# Varying a nanobody against a Planococcus Rep protein

The target is the Initiator Rep protein WH1 domain-containing protein from Planococcus, or possibly one domain of it.

Target sequence: MGVFILEHQIINEGKYMMEIYQGNALTEMEKKIIFIVASLVNKTDQEDQTYELPIDELYRFLELEGLNSHLQFKEIIDELMSKVVEIPREDGGWLMTHWLASVKYIKDTEVIQFTFSSKLMPYFLQLKRYLFNCKS

Starting nanobody, numbered sequentially rather than by an antibody scheme: QVQLQESGGGLVQAGGSLRLSCAASGRTSGILIMAWFRQTPGKEREFVAAINLLTSSPLYADSVKGRLTISRGNAKNTVSLQMNVLKPDDTAVYYCAAISLDNIGDYDYWGQGTQVTVSS

All structures and outcomes here are computed predictions, not measurements.

## 1. What do S57E and D102N do?

In the nanobody's CDR2, S57 hydrogen-bonds to target N42. In CDR3, D102 lies near the like-charged target E63.

The variant comes out ahead in the prediction and becomes the working design. E57 forms a salt bridge with target K128, and N102 hydrogen-bonds to target K32. Adding an attraction and removing a repulsion may both help, but the nanobody also shifts, losing packing on target F35 and reaching target L131.

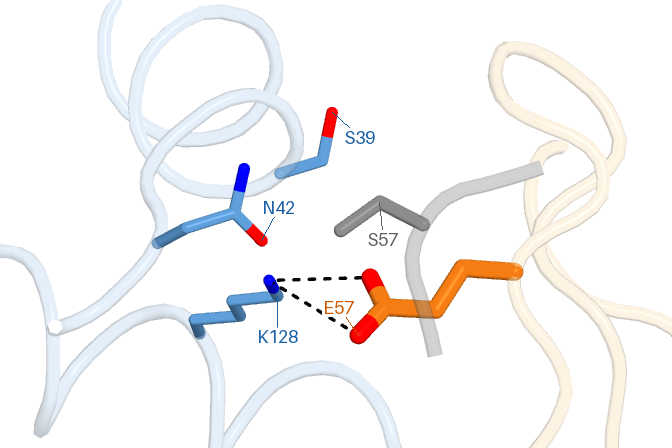
S57E beside target S39, N42 and K128, with the old side chain gray, the new one orange and target residues blue. Here and below, any dashes link polar atoms that lie close in one sampled model; a bond that most other predictions lack is treated as absent in the text.

## 2. How do R27Y, S29W, E57I and D106N fare?

In CDR1, R27 grazes target E63, while S29 hydrogen-bonds to it and rests against target R60. E57 pairs with target K128, and CDR3's D106 brushes target N133.

By the model, this variant is far less likely to bind, and no reliable pose emerges. Replacing the polar groups at nanobody positions 29 and 57 is a plausible cause, but the four mutations cannot be separated.

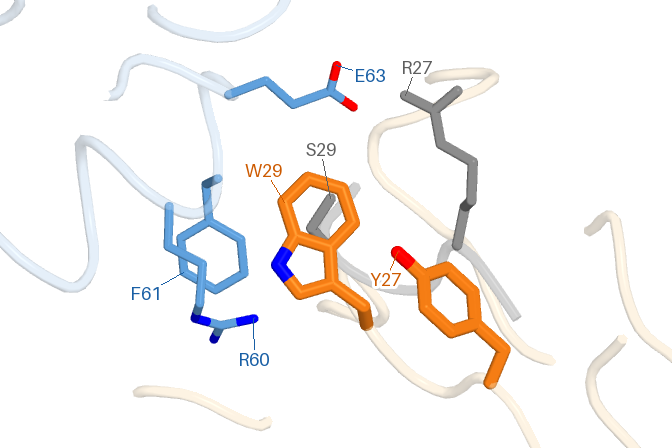
S29W and R27Y with target R60, F61 and E63.

## 3. What follows from I31V and P58A?

CDR1's I31 only skims target F61, and CDR2's P58 has no lasting target contact.

The pair is predicted to boost binding, and both mutations join the working design. V31 and A58 touch as little as their predecessors, though nanobody I99 now packs against target F132. The local contacts do not explain the gain; the loops may settle differently.

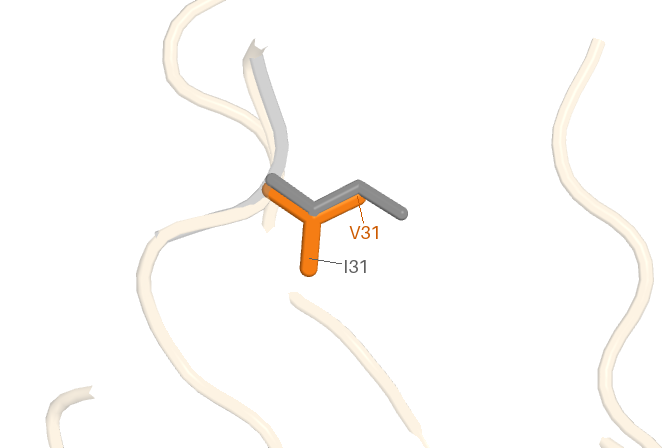
I31V, with no target residue near enough to draw.

## 4. What happens with I104P and D108G?

In CDR3, I104 lies against target F35 and Y130, while D108 makes no consistent contact.

The variant falls far behind in the prediction. P104 keeps only target F35, and G108 remains out of contact. Nanobody L32 and I33 lose target L131 as L32 and L101 pick up target F35. Proline restricts a backbone and glycine loosens it, so either could reshape the loop.

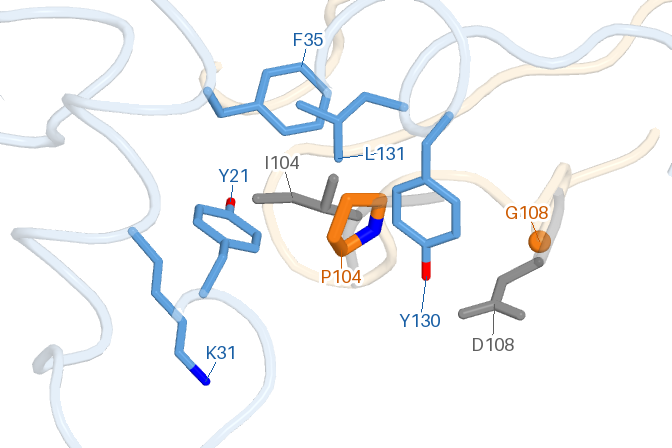
I104P and D108G with target F35, Y130 and L131.

## 5. What about G30S, T55N, I104P and D106T?

CDR1's G30 grazes target F61, and CDR2's T55 packs against target L40. I104 touches target F35 and Y130, and D106 brushes target N133.

This variant is predicted to bind more tightly, so all four mutations enter the working design. S30 remains peripheral, N55 keeps target L40, P104 keeps target F35, and T106 has no stable contact.

The gain may arise nearby: nanobody G105 forms a backbone-to-backbone hydrogen bond with target L131, while nanobody I99 and N52 add packing on target L131 and F132, respectively. Proline can evidently fit at 104, which casts suspicion on D108G in variant 4 without isolating it.

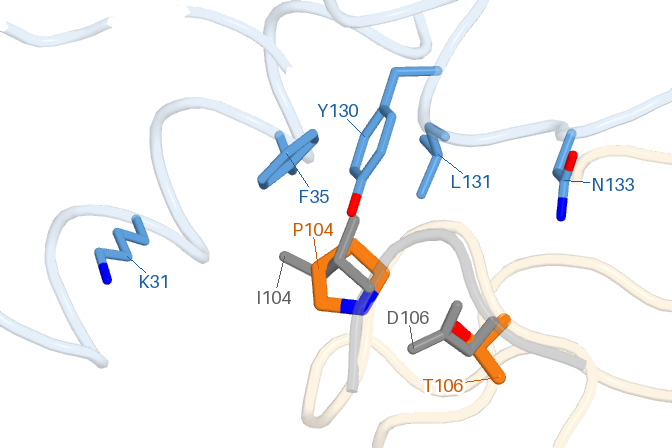
I104P and D106T with target F35, Y130, L131 and N133.

## 6. How do L59Y and Y107I affect the interface?

CDR2's L59 packs against target F132, and CDR3's Y107 hydrogen-bonds to that residue's backbone.

Together they are predicted to be very harmful. Y59 hydrogen-bonds to target K128 instead, and I107, which has no hydroxyl to offer, rests on target C134. Nanobody L32 and I99 also lose target L131, suggesting a looser hold on this hydrophobic patch.

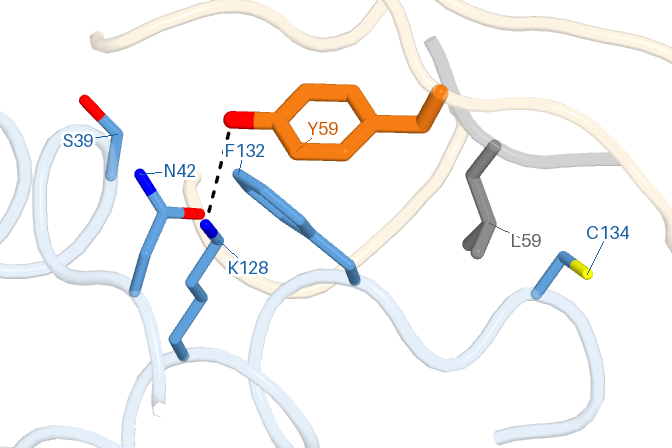
L59Y with target K128, F132 and C134.

## 7. What comes of L32F, N55Q, L59N and Y107H?

CDR1's L32 contacts target F61 and L131, and N55 sits on target L40. L59 and Y107 both engage target F132.

The model finds binding much less likely and gives no dependable pose. Phenylalanine may crowd position 32, and asparagine removes a hydrophobic side chain at 59, but no single mutation can be blamed.

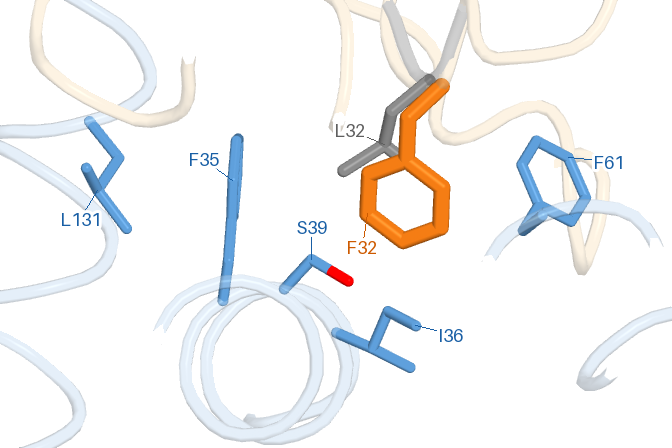
L32F with target F35, I36, F61 and L131.

## 8. Where do I33P and L59G lead?

CDR1's I33 packs against target L131 and F132, and L59 also covers target F132.

Predicted binding is much weaker. P33 keeps target F132 but trades L131 for F35, and G59 has no side chain to pack. Nanobody L32 also leaves target L131, so thinner hydrophobic cover is a likely reason.

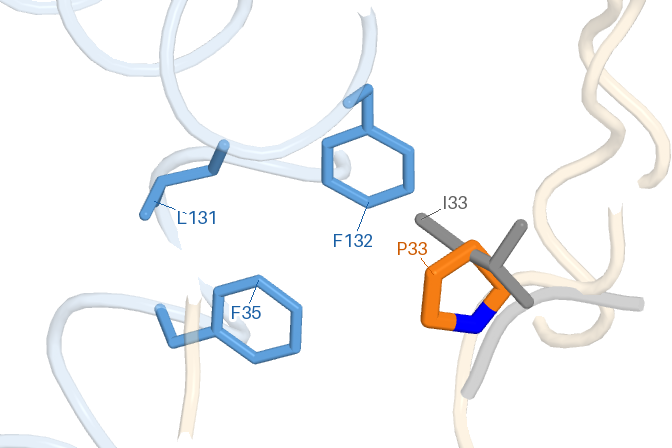
I33P with target F35, L131 and F132.

## 9. What is the effect of N55E and I99L?

N55 rests on target L40, while CDR3's I99 touches both target L131 and F132.

The mutations are predicted to diminish binding sharply. E55 keeps its contact but puts a charge against a hydrophobic side chain. L99 retains only target L131, and nanobody G105 loses its backbone bond to that residue. Either the charge or leucine's different branching could be responsible.

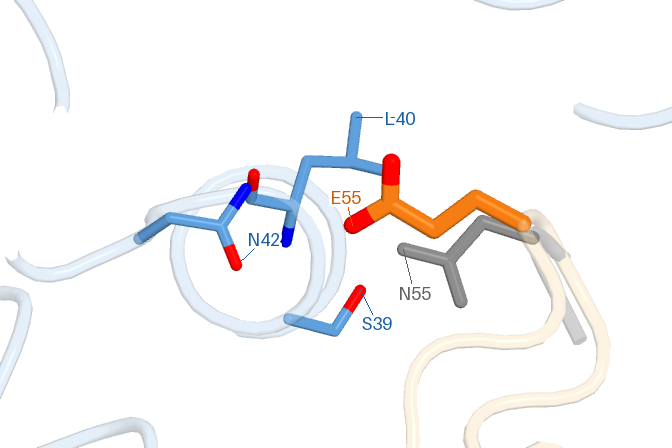
N55E with target S39, L40 and N42.

## 10. How does the model judge V31N and G105E?

V31 skims target F61. G105 uses its backbone to hydrogen-bond with target L131 and N133.

The variant lands far behind in the prediction. N31 still makes little contact. E105 bonds to target Y130 instead of glycine's partners and lies against the like-charged target E13. Repulsion and a displaced backbone may both contribute.

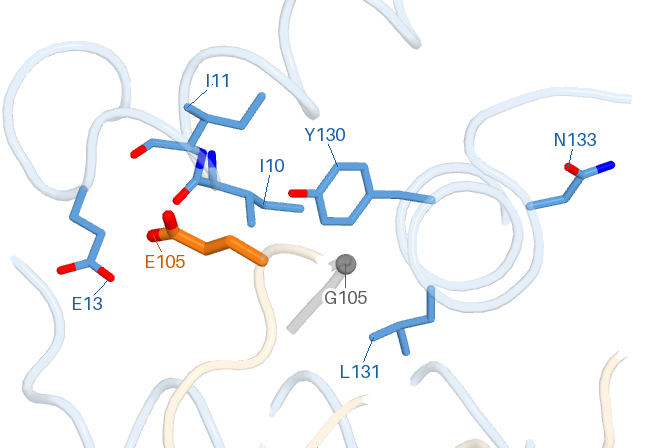
G105E with target E13, Y130, L131 and N133.

## 11. What do S29R and L59Y bring?

S29 packs against target R60, bonds to it through the backbone, and hydrogen-bonds to target E63. L59 contacts target F132.

This variant is predicted to bind more weakly. R29 gains a salt bridge with target E65 but gives up serine's hydrogen bonds, perhaps a poor trade. Y59 keeps target F132 and bonds to target K128. The setback is smaller than in variant 6, hinting that Y107I contributed there.

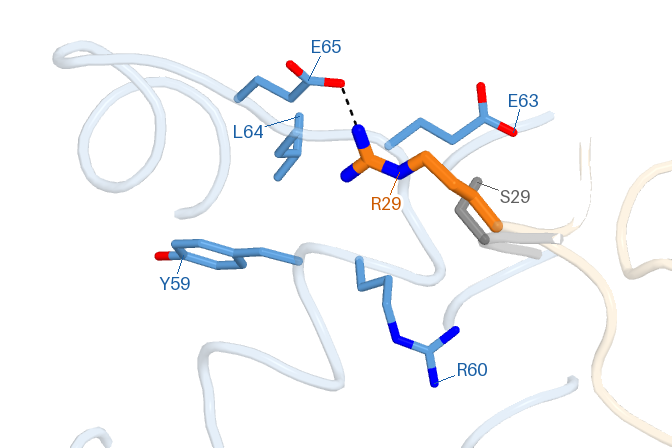
S29R with target R60, E63 and E65.

## 12. How do S29N and L101D compare?

S29 hydrogen-bonds to target R60 and E63. CDR3's L101 nestles among target K32, I36 and F61.

The prediction puts this pair far behind. N29 still touches target R60 but loses both bonds. D101 forms a salt bridge with target K32 while abandoning I36 and F61, a site that probably suits a hydrocarbon better than a charge.

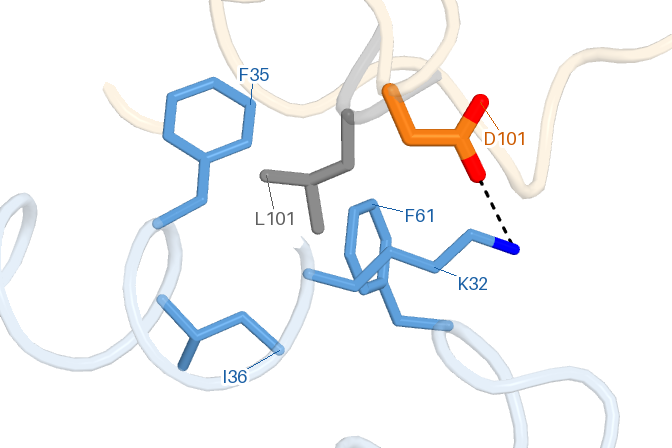
L101D with target K32, F35, I36 and F61.

## 13. What changes with V31A and G105D?

V31 lies at the edge of target F61, and G105 makes backbone bonds with target L131 and N133.

Binding is predicted to weaken greatly. A31 stays peripheral, while D105 packs against target M18 and Y130 without either bond. Together with variant 10, this suggests that glycine allows a close backbone approach, although position 31 changes both times.

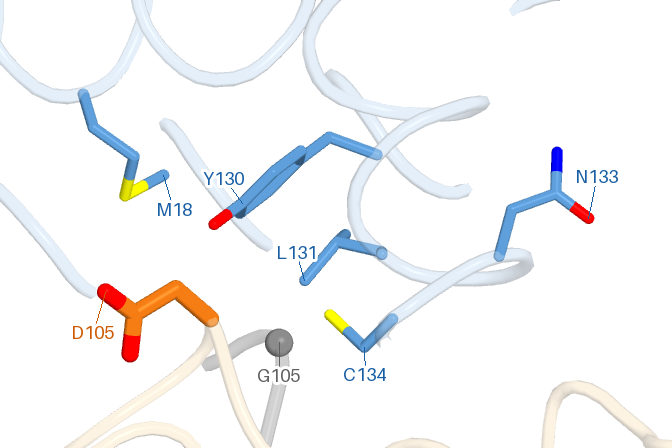
G105D with target M18, Y130, L131 and N133.

## 14. What results from S30M and L54R?

S30 brushes target F61 and E63. CDR2's L54 sits among target L40, L53 and F61.

The variant is far less likely to bind, by the model, which finds no convincing pose. Placing arginine's charge in a hydrophobic pocket is the more obvious suspect, though methionine may contribute.

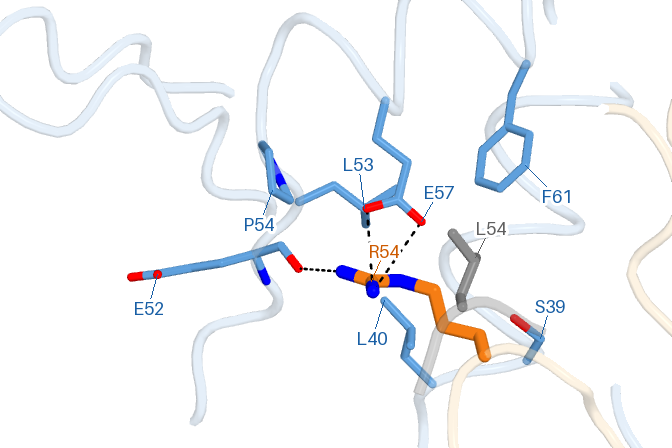
L54R with target L40, L53, E57 and F61.

## 15. How do L54F and P104F play out?

L54 occupies the pocket of target L40, L53 and F61, and P104 rests on target F35.

These mutations are predicted to be strongly harmful. Both rings reach further: F54 adds target P54, E57 and L58, and F104 adds target E28, K31 and K32. Yet nanobody G105 loses both backbone bonds, so the added bulk or the loss of proline may displace CDR3.

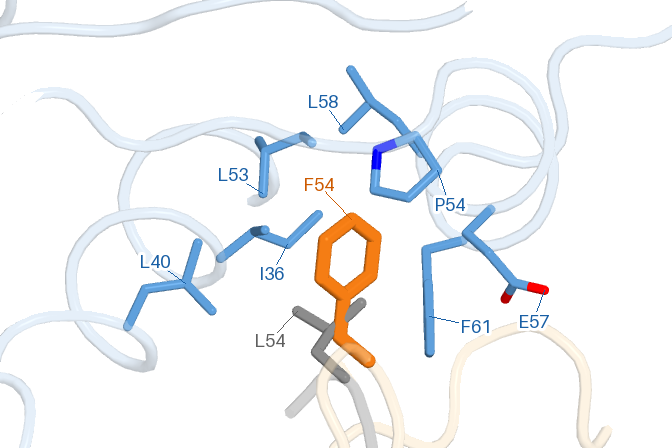
L54F with target L40, L53, P54, E57, L58 and F61.

## 16. What do E57D and L59V do?

Nanobody E57 forms a salt bridge with target K128, and L59 packs against target F132.

Shortening both is predicted to diminish binding greatly. D57 hydrogen-bonds to target N42, apparently unable to reach K128. V59 keeps target F132, but nanobody L32 and I99 move from target L131 to F35. Side-chain length seems to matter even when the chemistry is conserved.

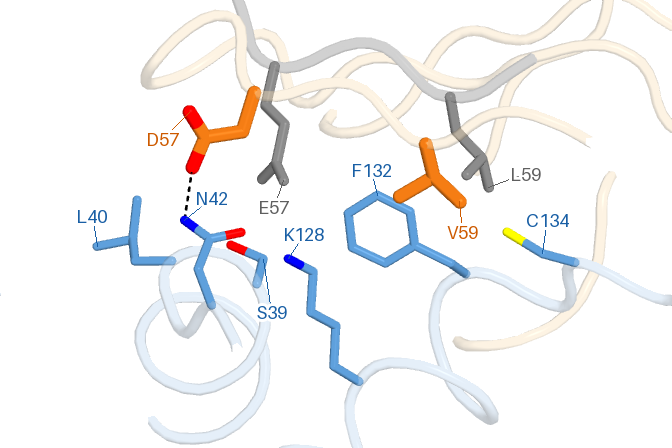
E57D and L59V with target N42, K128 and F132.

## What this target wants from a binder

Variant 5 is the best overall, far ahead of the start in the prediction, with a confidently modelled interface. It carries G30S, I31V, T55N, S57E, P58A, D102N, I104P and D106T.

Final sequence: QVQLQESGGGLVQAGGSLRLSCAASGRTSSVLIMAWFRQTPGKEREFVAAINLLNSEALYADSVKGRLTISRGNAKNTVSLQMNVLKPDDTAVYYCAAISLNNPGTYDYWGQGTQVTVSS

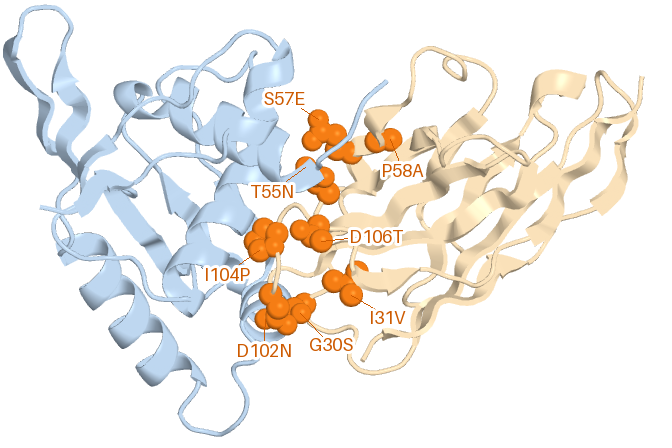
The final complex, with the target pale blue, the nanobody pale orange and side chains that differ from the start as orange spheres.

The predictions favor medium-sized aliphatic side chains on two hydrophobic patches. Nanobody L32, I33, L59 and I99 cover target L131 and F132, while nanobody L54 and L101 engage the surface formed by target I36, L40, L53 and F61. Nanobody P104 rests on target F35, but designs in which L32 moves from target L131 to F35 come out behind.

Around these patches, the model favors well-placed polar groups: the nanobody's small S29 at target R60 and E63, N52 at target S39, the long acid E57 at target K128, neutral N102 at target K32, and Y107 at the backbone of target F132. Glycine at nanobody position 105 appears to permit backbone bonds with target L131 and N133.

The predictions argue against charges at nanobody positions 54, 55, 101 and 105, larger residues at 29, shorter ones at 57 and 59, and added bulk that costs backbone bonds. Because every variant combines mutations, these preferences remain inferences about individual positions.